User: The target is a DNA-binding helix-turn-helix protein from Bifidobacterium vansinderenii, possibly just one domain of it: MVRNEQLPPVSGTARAIATFIKADAEQKDVSIADLARALGKARSYASIRYNGLKTWSFDDVDSIAPILGYPDGMSLLRKADQSRLS

The starting binder is an antibody Fv, numbered sequentially along each chain: VH: QVQLQESGPGLVKPSETLSLTCTVSGYSITGKGMWNWIRQPFGKGLEWMGYIDLYGFTSFNPSLKNRVTISRDTSKNQFSLKLSSVTAADTAVYYCARNTKRTGMEYWGQGTTVTVSS VL: DIQMTQSPSSLSASVGDRVTITCRASQDIFDRLNWYQQKPGKAPKLLIYYADNLQSGVPSRFSGSGSGTDYTFTISSLQPEDIATYFCQQNYGDPLTFGGGTKLEIK

Here is the predicted structure of the unmutated complex.
Amino acid sequence: MVRNEQLPPVSGTARAIATFIKADAEQKDVSIADLARALGKARSYASIRYNGLKTWSFDDVDSIAPILGYPDGMSLLRKADQSRLS
Amino acid sequence: QVQLQESGPGLVKPSETLSLTCTVSGYSITGKGMWNWIRQPFGKGLEWMGYIDLYGFTSFNPSLKNRVTISRDTSKNQFSLKLSSVTAADTAVYYCARNTKRTGMEYWGQGTTVTVSS
Amino acid sequence: DIQMTQSPSSLSASVGDRVTITCRASQDIFDRLNWYQQKPGKAPKLLIYYADNLQSGVPSRFSGSGSGTDYTFTISSLQPEDIATYFCQQNYGDPLTFGGGTKLEIK
């Protein structure tokens, strides 16, 4: 496992999206394991992205949108952007 | 203890707007979860109408063709339903309920009957 | 939309019988399947959440199982107070959808 300090930094947008997804999942009672299952990926894949150490891909966002209550990834991203402004 | 209670008129004329309020006690509507409206015509199944989440964003059942509005008043700890252009088909018991994505709807109001009739 | 197909629509059984109700989702719902009991004139009551977790205060004769698209609700030994209509509900994708219900009666 690569230590967190050795991973390349993600963009400001990627961090903002990860921060929103983490907060939203916590408030909707969706675990990292739940996100991984929705993705069809290992828990570690989801954990690194959940914690903002790697970028959620657009495909990832589309895959997790339903479990967070969004019809698609664009709707999730729209809500993330709106939450950032408040 | 968390309690939800529906209130509003029991009789609505066709083409008018149905308006209901859910009063929540024992928990803040800005807390965890989503705040739902569900209806049930007499002797029939349950139909999810929509929810408002903890941030105030809404999701609606597309089968209701944009006739649904859900709003909240956080100072009164209430959320409300409006259903426009009602017909006899909208006669039902209306429930409010709170869920999370893991736990489902563990808290429900008692239900309020709304009849659409001339 | 995720359709929930619940069967049977009605069921008559004797006290002590094992009762089984099924729900099939039109797509994978990742165990986001809940079961509710509704008695006449009352709001639904959550019994089982996340496919197989028993809600607090619910008797252990109630259980759930399944995964993917196929889910099962079981009453291990039917009691007279279990007369009700039972509904499944998927909590994965919007719109949230319910099964058609199963009306359970005692012989």

Where is the site?

Advisor: It spans the target's helical residues from F20 to K28, the loop at D29 and V30, helical D34, R37 and A38, the stretch from S63 to Y70, and K79. All structures and binding changes here are computed from modelled interfaces, not measured. Each trial is compared with the parent sequence, the best design so far.

User: VH F57 lies against the target's K79 and Q82, VH T100 against D29, and VL Y92 against P66 and I67. Might VH F57M/VH T100D/VL Y92M weaken predicted binding?

Advisor: Yes, greatly, and no reliable pose emerges. Losing the aromatic rings or placing a negative charge beside the target's D29 could be responsible, but the effects cannot be separated.

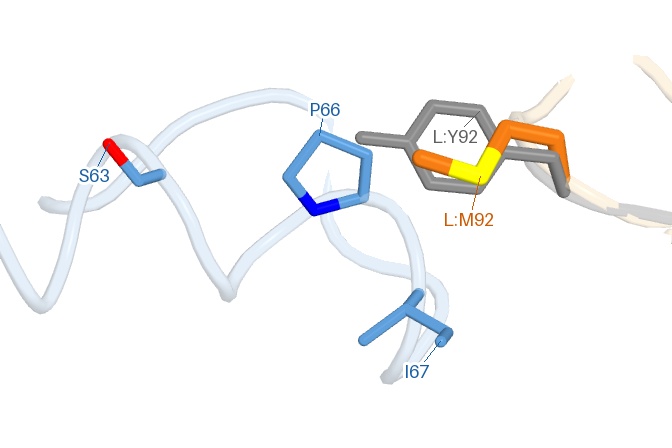
VL Y92M laid onto the parent's pose near target S63, P66 and I67, with the old side chain gray, the new one orange and target residues blue. Each close-up shows one of several predicted models, with close polar atoms joined by dashes; the text counts only contacts that most of the models share.

User: VL D31 forms a salt bridge with the target's R37, and VL Y50 hydrogen-bonds to D34 and R37. Is the binder predicted to be worse after VH T100N/VL D31Y/VL Y50R?

Advisor: Yes, far worse, with no dependable placement. Removing an acid and adding an arginine near the target's R37 may create repulsion, though the VH substitution could also matter.

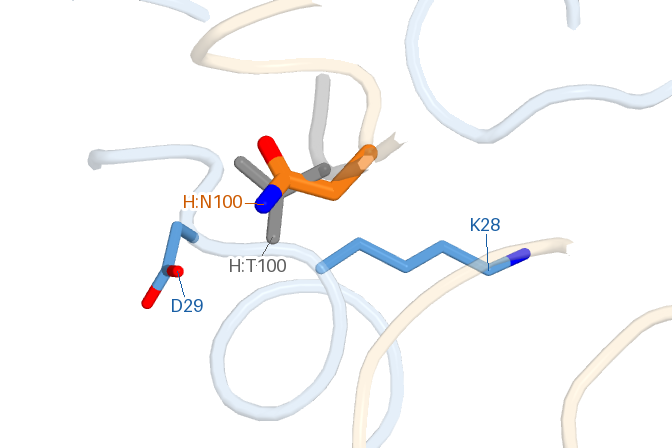
VH T100N beside target K28 and D29.

User: VL F30 touches the target's R37 and A38, with a backbone hydrogen bond to R37, and VL D94 rests on G69. What would you anticipate from VH F57D/VL F30R/VL D94L?

Advisor: A steep predicted decline, leaving the pose uncertain. Charges replace both phenylalanines, which may spoil their packing, but no single substitution can be blamed.

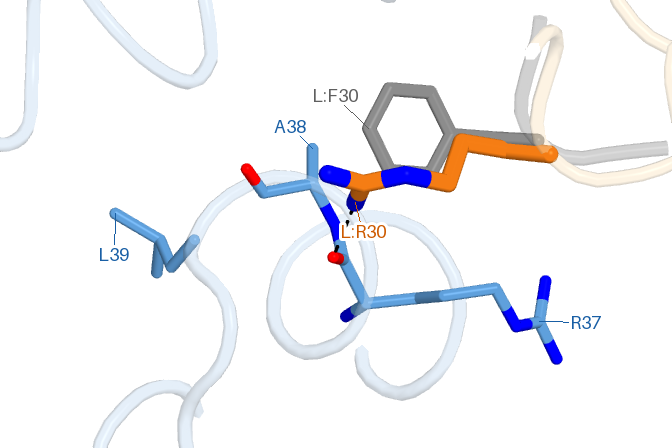
VL F30R with target R37, A38 and L39.

User: VL I29, in CDR-L1, has no steady contact with the target. Is VL I29V likely to strengthen binding?

Advisor: No, the prediction is about neutral, so the parent sequence stays. Valine makes no steady contact either, while packing against the target's K28 shifts from VH K101 to VH D53. A small trim away from the interface seems tolerated.

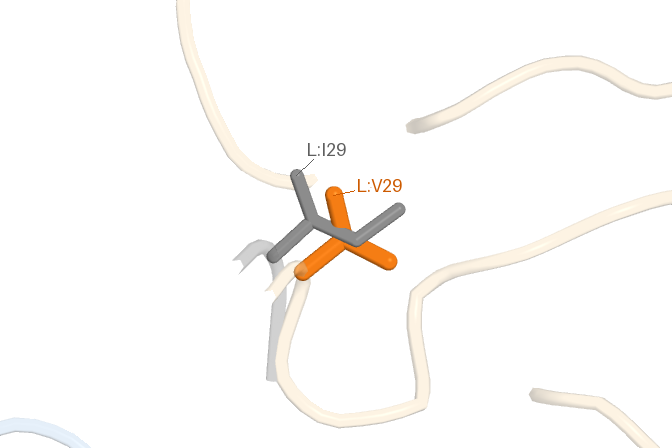
VL I29V, with no target residue close enough to draw.

User: Back at VL F30, beside the target's R37 and A38, I wonder whether VL F30L alone makes a weaker binder.

Advisor: Yes, it is predicted to be weaker. Leucine keeps contact with A38 but loses both the packing and the backbone hydrogen bond with R37. In this parent, the flat ring may help hold CDR-L1 against the arginine.

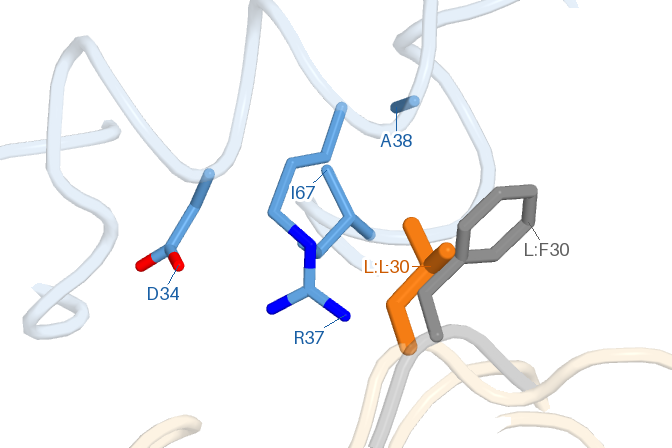
VL F30L with target D34, R37, A38 and I67.

User: VH L54, in CDR-H2, leans on the target's Q27. Is VH L54A expected to bind worse than the parent sequence?

Advisor: No, the model has it binding better, and it becomes the parent sequence. Alanine still touches Q27 and adds a backbone hydrogen bond to it. VH D53 now also touches and hydrogen-bonds to Q27, and VH Y55 reaches A23. The smaller side chain probably lets the loop settle closer, outweighing the loss of VH D53's salt bridge with K28 and VH Y51's hydrogen bond to the G69 backbone.

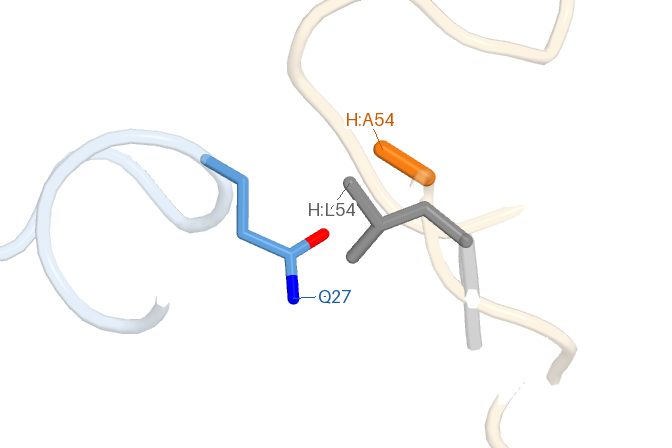
VH L54A beside target Q27.

User: VL F30 contacts the target's R37, VL G93 just grazes P66, and VL D94 meets G69. What outcome would you expect from VL F30I/VL G93M/VL D94F?

Advisor: A large predicted decline, without a trustworthy pose. Extra bulk in CDR-L3 may crowd the target around P66 and G69, although the lost ring at VL position 30 could contribute.

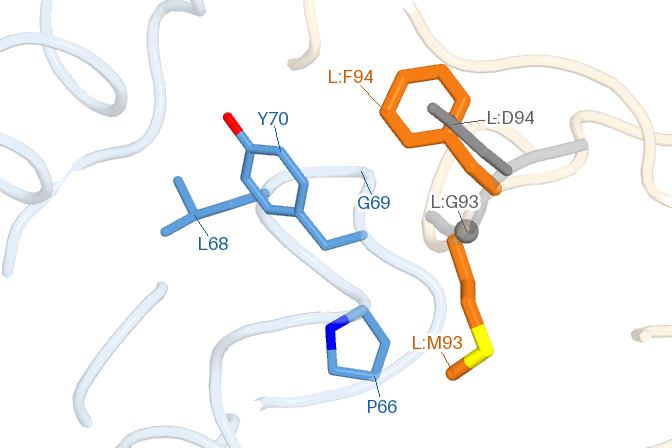
VL G93M/D94F with target P66, L68, G69 and Y70.

User: VH M34, in CDR-H1, sits against the target's K28. Is VH M34W likely to strengthen binding?

Advisor: No, it is predicted to weaken it sharply, and the model cannot settle on a complex. Flexible methionine can fit around a lysine side chain, whereas rigid tryptophan is probably too large here.

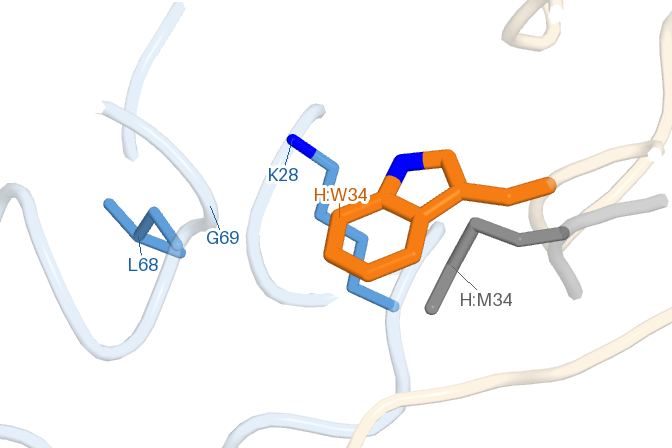
VH M34W with target K28, L68 and G69.

User: VH Y55 covers the target's A23 and Q27, VH R102 touches D29, and VL D94 still meets G69. Could you tell me if VH Y55D/VH R102Y/VL D94E weakens the binder?

Advisor: Yes, it is modelled as much weaker, with no convincing pose. It adds an acid near the target's D24 and removes a positive charge beside D29. Either could hurt, as could the longer acid in CDR-L3.

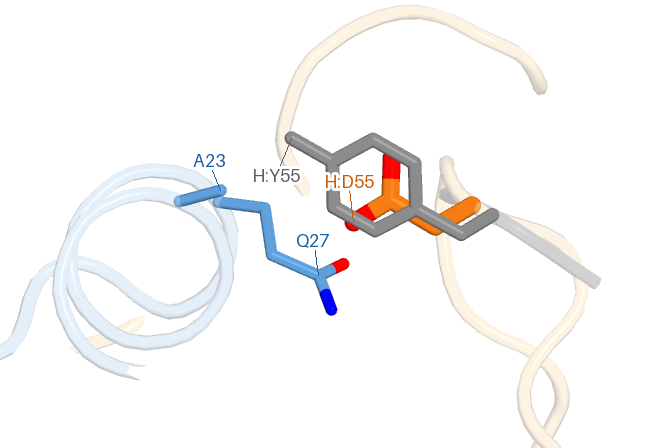
VH Y55D laid onto the parent's pose near target A23 and Q27.

User: Take that CDR-H3 arginine next to the target's D29 by itself. Is the binder worse after VH R102G?

Advisor: Yes, far worse in the prediction. Glycine only brushes the target's K28 and D29, and a new hydrogen bond from VH T100 to D29 does not compensate. Arginine probably supplies packing and a favorable charge, while glycine may also loosen the loop.

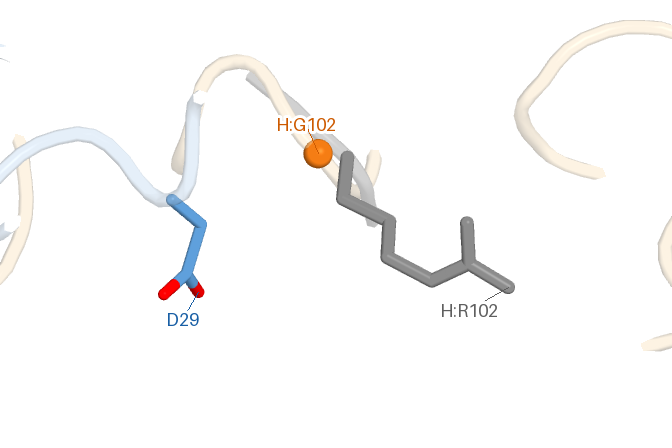
VH R102G beside target D29.

User: VH T100 also lies against the target's D29. What do you anticipate from VH T100N alone?

Advisor: A large computed decline, with no reliable pose. Threonine's compact, branched shape may fit this spot or support CDR-H3 in a way asparagine cannot. This substitution might also account for the earlier loss with VH T100N/VL D31Y/VL Y50R, though that parent differed.

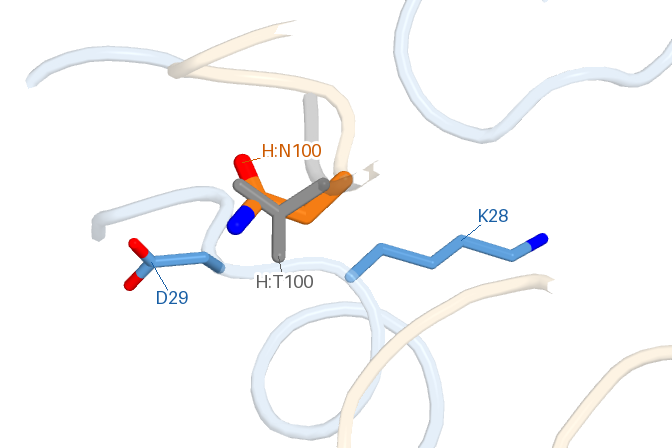
VH T100N with target K28 and D29.

User: VH Y51 now only skims the target's K28, L68 and G69. Is VH Y51G likely to improve binding?

Advisor: No, predicted binding falls steeply and the placement becomes uncertain. Such light contacts do not explain that. The ring may instead support the binder's own structure around CDR-H2.

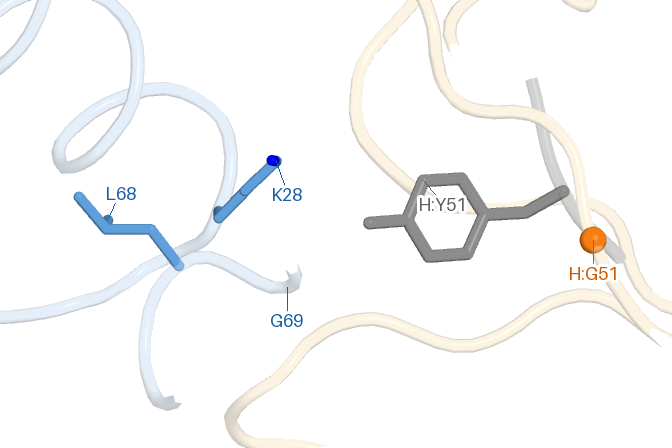
VH Y51G with target K28, L68 and G69.

User: VL D94 rests on the target's G69 without a hydrogen bond. Might VL D94N give a weaker binder?

Advisor: Not weaker; it is predicted to be much stronger, and joins VH L54A in the parent sequence. Asparagine keeps the contact and adds a hydrogen bond to the G69 backbone. It is about the size of aspartate, but its neutral amide can donate to a backbone carbonyl, which likely explains the gain.

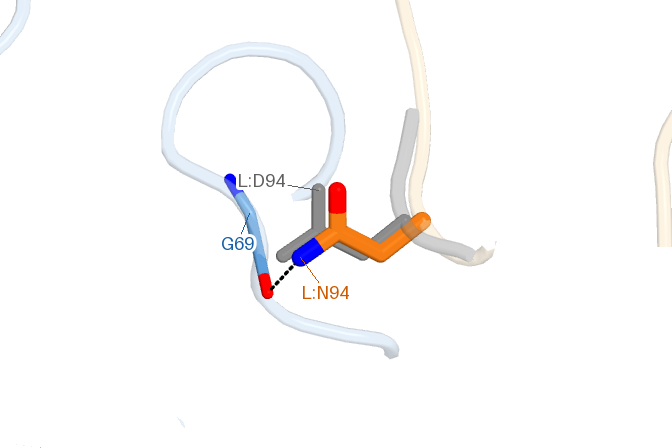
VL D94N beside target G69.

User: VH Y55 touches the target's A23 and Q27, and VH F57 touches K79, Q82 and S83. VL F30 contacts R37 and hydrogen-bonds to it through the backbone. Is predicted binding worse after VH Y55L/VH F57I/VL F30L?

Advisor: No, it is better, and all three are carried forward. VH L55 keeps Q27, VH I57 lies against F20 and K79, and VL L30 touches R37 and A38 with the backbone bond intact. VH D53 regains its salt bridge with K28, although VL R32 comes close to the like-charged R37.

Smaller hydrophobic side chains may seat CDR-H2 better, but no substitution earns the credit alone. VL F30L was unfavorable earlier, when it lost its hold on R37, so its effect may depend on context or be masked here.

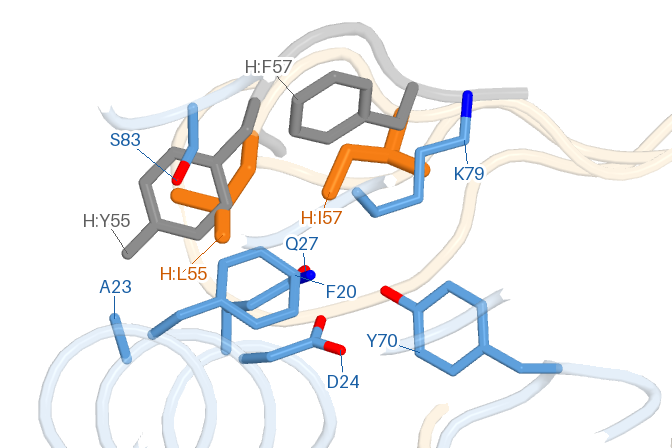
VH Y55L/F57I with target F20, A23, D24, Q27, Y70, K79 and S83.

User: VH K101 lies along the target's K28 and V30, with a backbone hydrogen bond to K28. VL D31 pairs with R37, and VL G93 grazes P66. What would you expect from VH K101V/VL D31S/VL G93R?

Advisor: A large predicted decline. VH V101 keeps the backbone bond and touches V30 and I67, but no longer packs against K28. VL S31 has no steady contact, and VL L30 loses its backbone bond to R37. New contacts from VL R93 to P66, VH L55 to D24 and VL Y50 to R37 do not make up for it. The looser hold on K28 and R37 is a plausible cause.

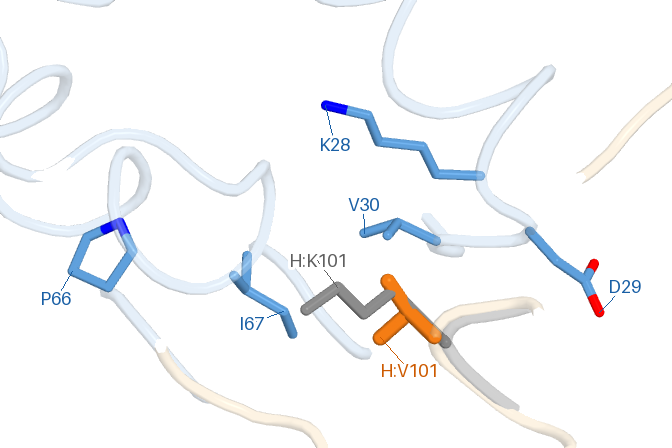
VH K101V with target K28, D29, V30, P66 and I67.

User: With VL D31 still salt-bridged to the target's R37, is VL D31Y alone likely to strengthen binding?

Advisor: No, it is predicted to weaken it. Tyrosine makes no steady contact, and VL L30 again loses its backbone bond to R37, while VL Y50 gains a hydrogen bond there. Serine gave the same pattern, suggesting that aspartate's charge holds R37 in place.

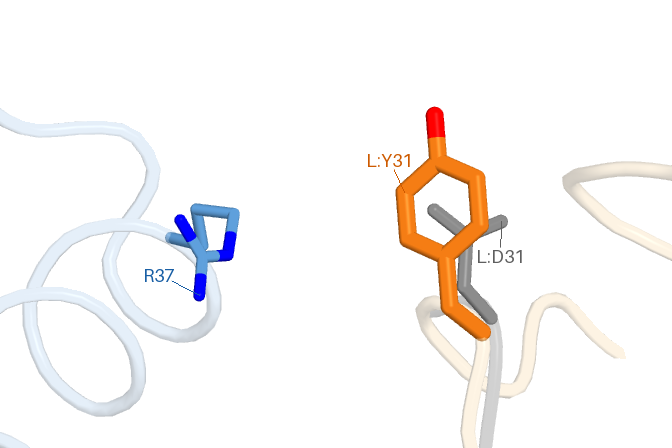
VL D31Y beside target R37.

User: Which design is best overall?

Advisor: The one with VH L54A/Y55L/F57I and VL F30L/D94N, predicted to bind far better than the start, with a confidently modelled interface: VH: QVQLQESGPGLVKPSETLSLTCTVSGYSITGKGMWNWIRQPFGKGLEWMGYIDALGITSFNPSLKNRVTISRDTSKNQFSLKLSSVTAADTAVYYCARNTKRTGMEYWGQGTTVTVSS VL: DIQMTQSPSSLSASVGDRVTITCRASQDILDRLNWYQQKPGKAPKLLIYYADNLQSGVPSRFSGSGSGTDYTFTISSLQPEDIATYFCQQNYGNPLTFGGGTKLEIK

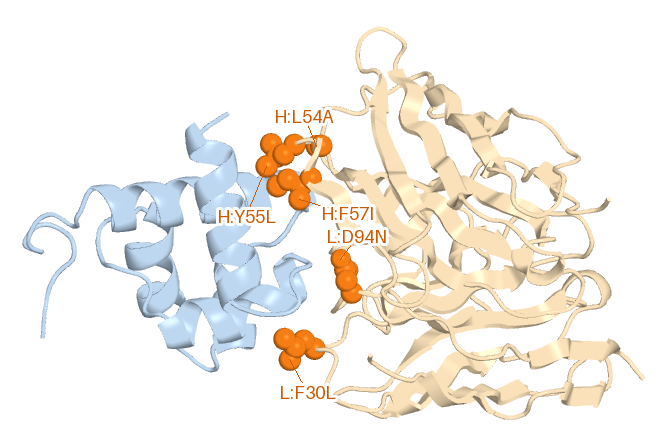
The whole final complex, target pale blue and binder pale orange, with side chains that differ from the start as orange spheres.

User: What does this target want from a binder?

Advisor: The predictions favor a close fit around the target's Q27 and K28, with backbone hydrogen bonds from VH G33, A54 and K101, a small side chain at VH 54, flexible VH M34, and VH D53 as a polar and charged partner. They favor keeping VH T100 and R102 by the target's D29, and VH Y51 as a likely support. Aliphatic residues at VH 55 and 57 suit Q27, F20 and K79, though they were only tested within a combination.

In VL, they favor D31 opposite the target's R37, R32 opposite D34, a hydrophobic residue at 30 that preserves the R37 contact, Y92 over P66 and I67, and a small neutral hydrogen-bond donor, N94, at G69. They argue against tryptophan at VH 34, asparagine at VH 100, glycine at VH 51 or 102, and removing the acid at VL 31. Added bulk in CDR-L3 also looks risky, though that evidence comes only from combined substitutions.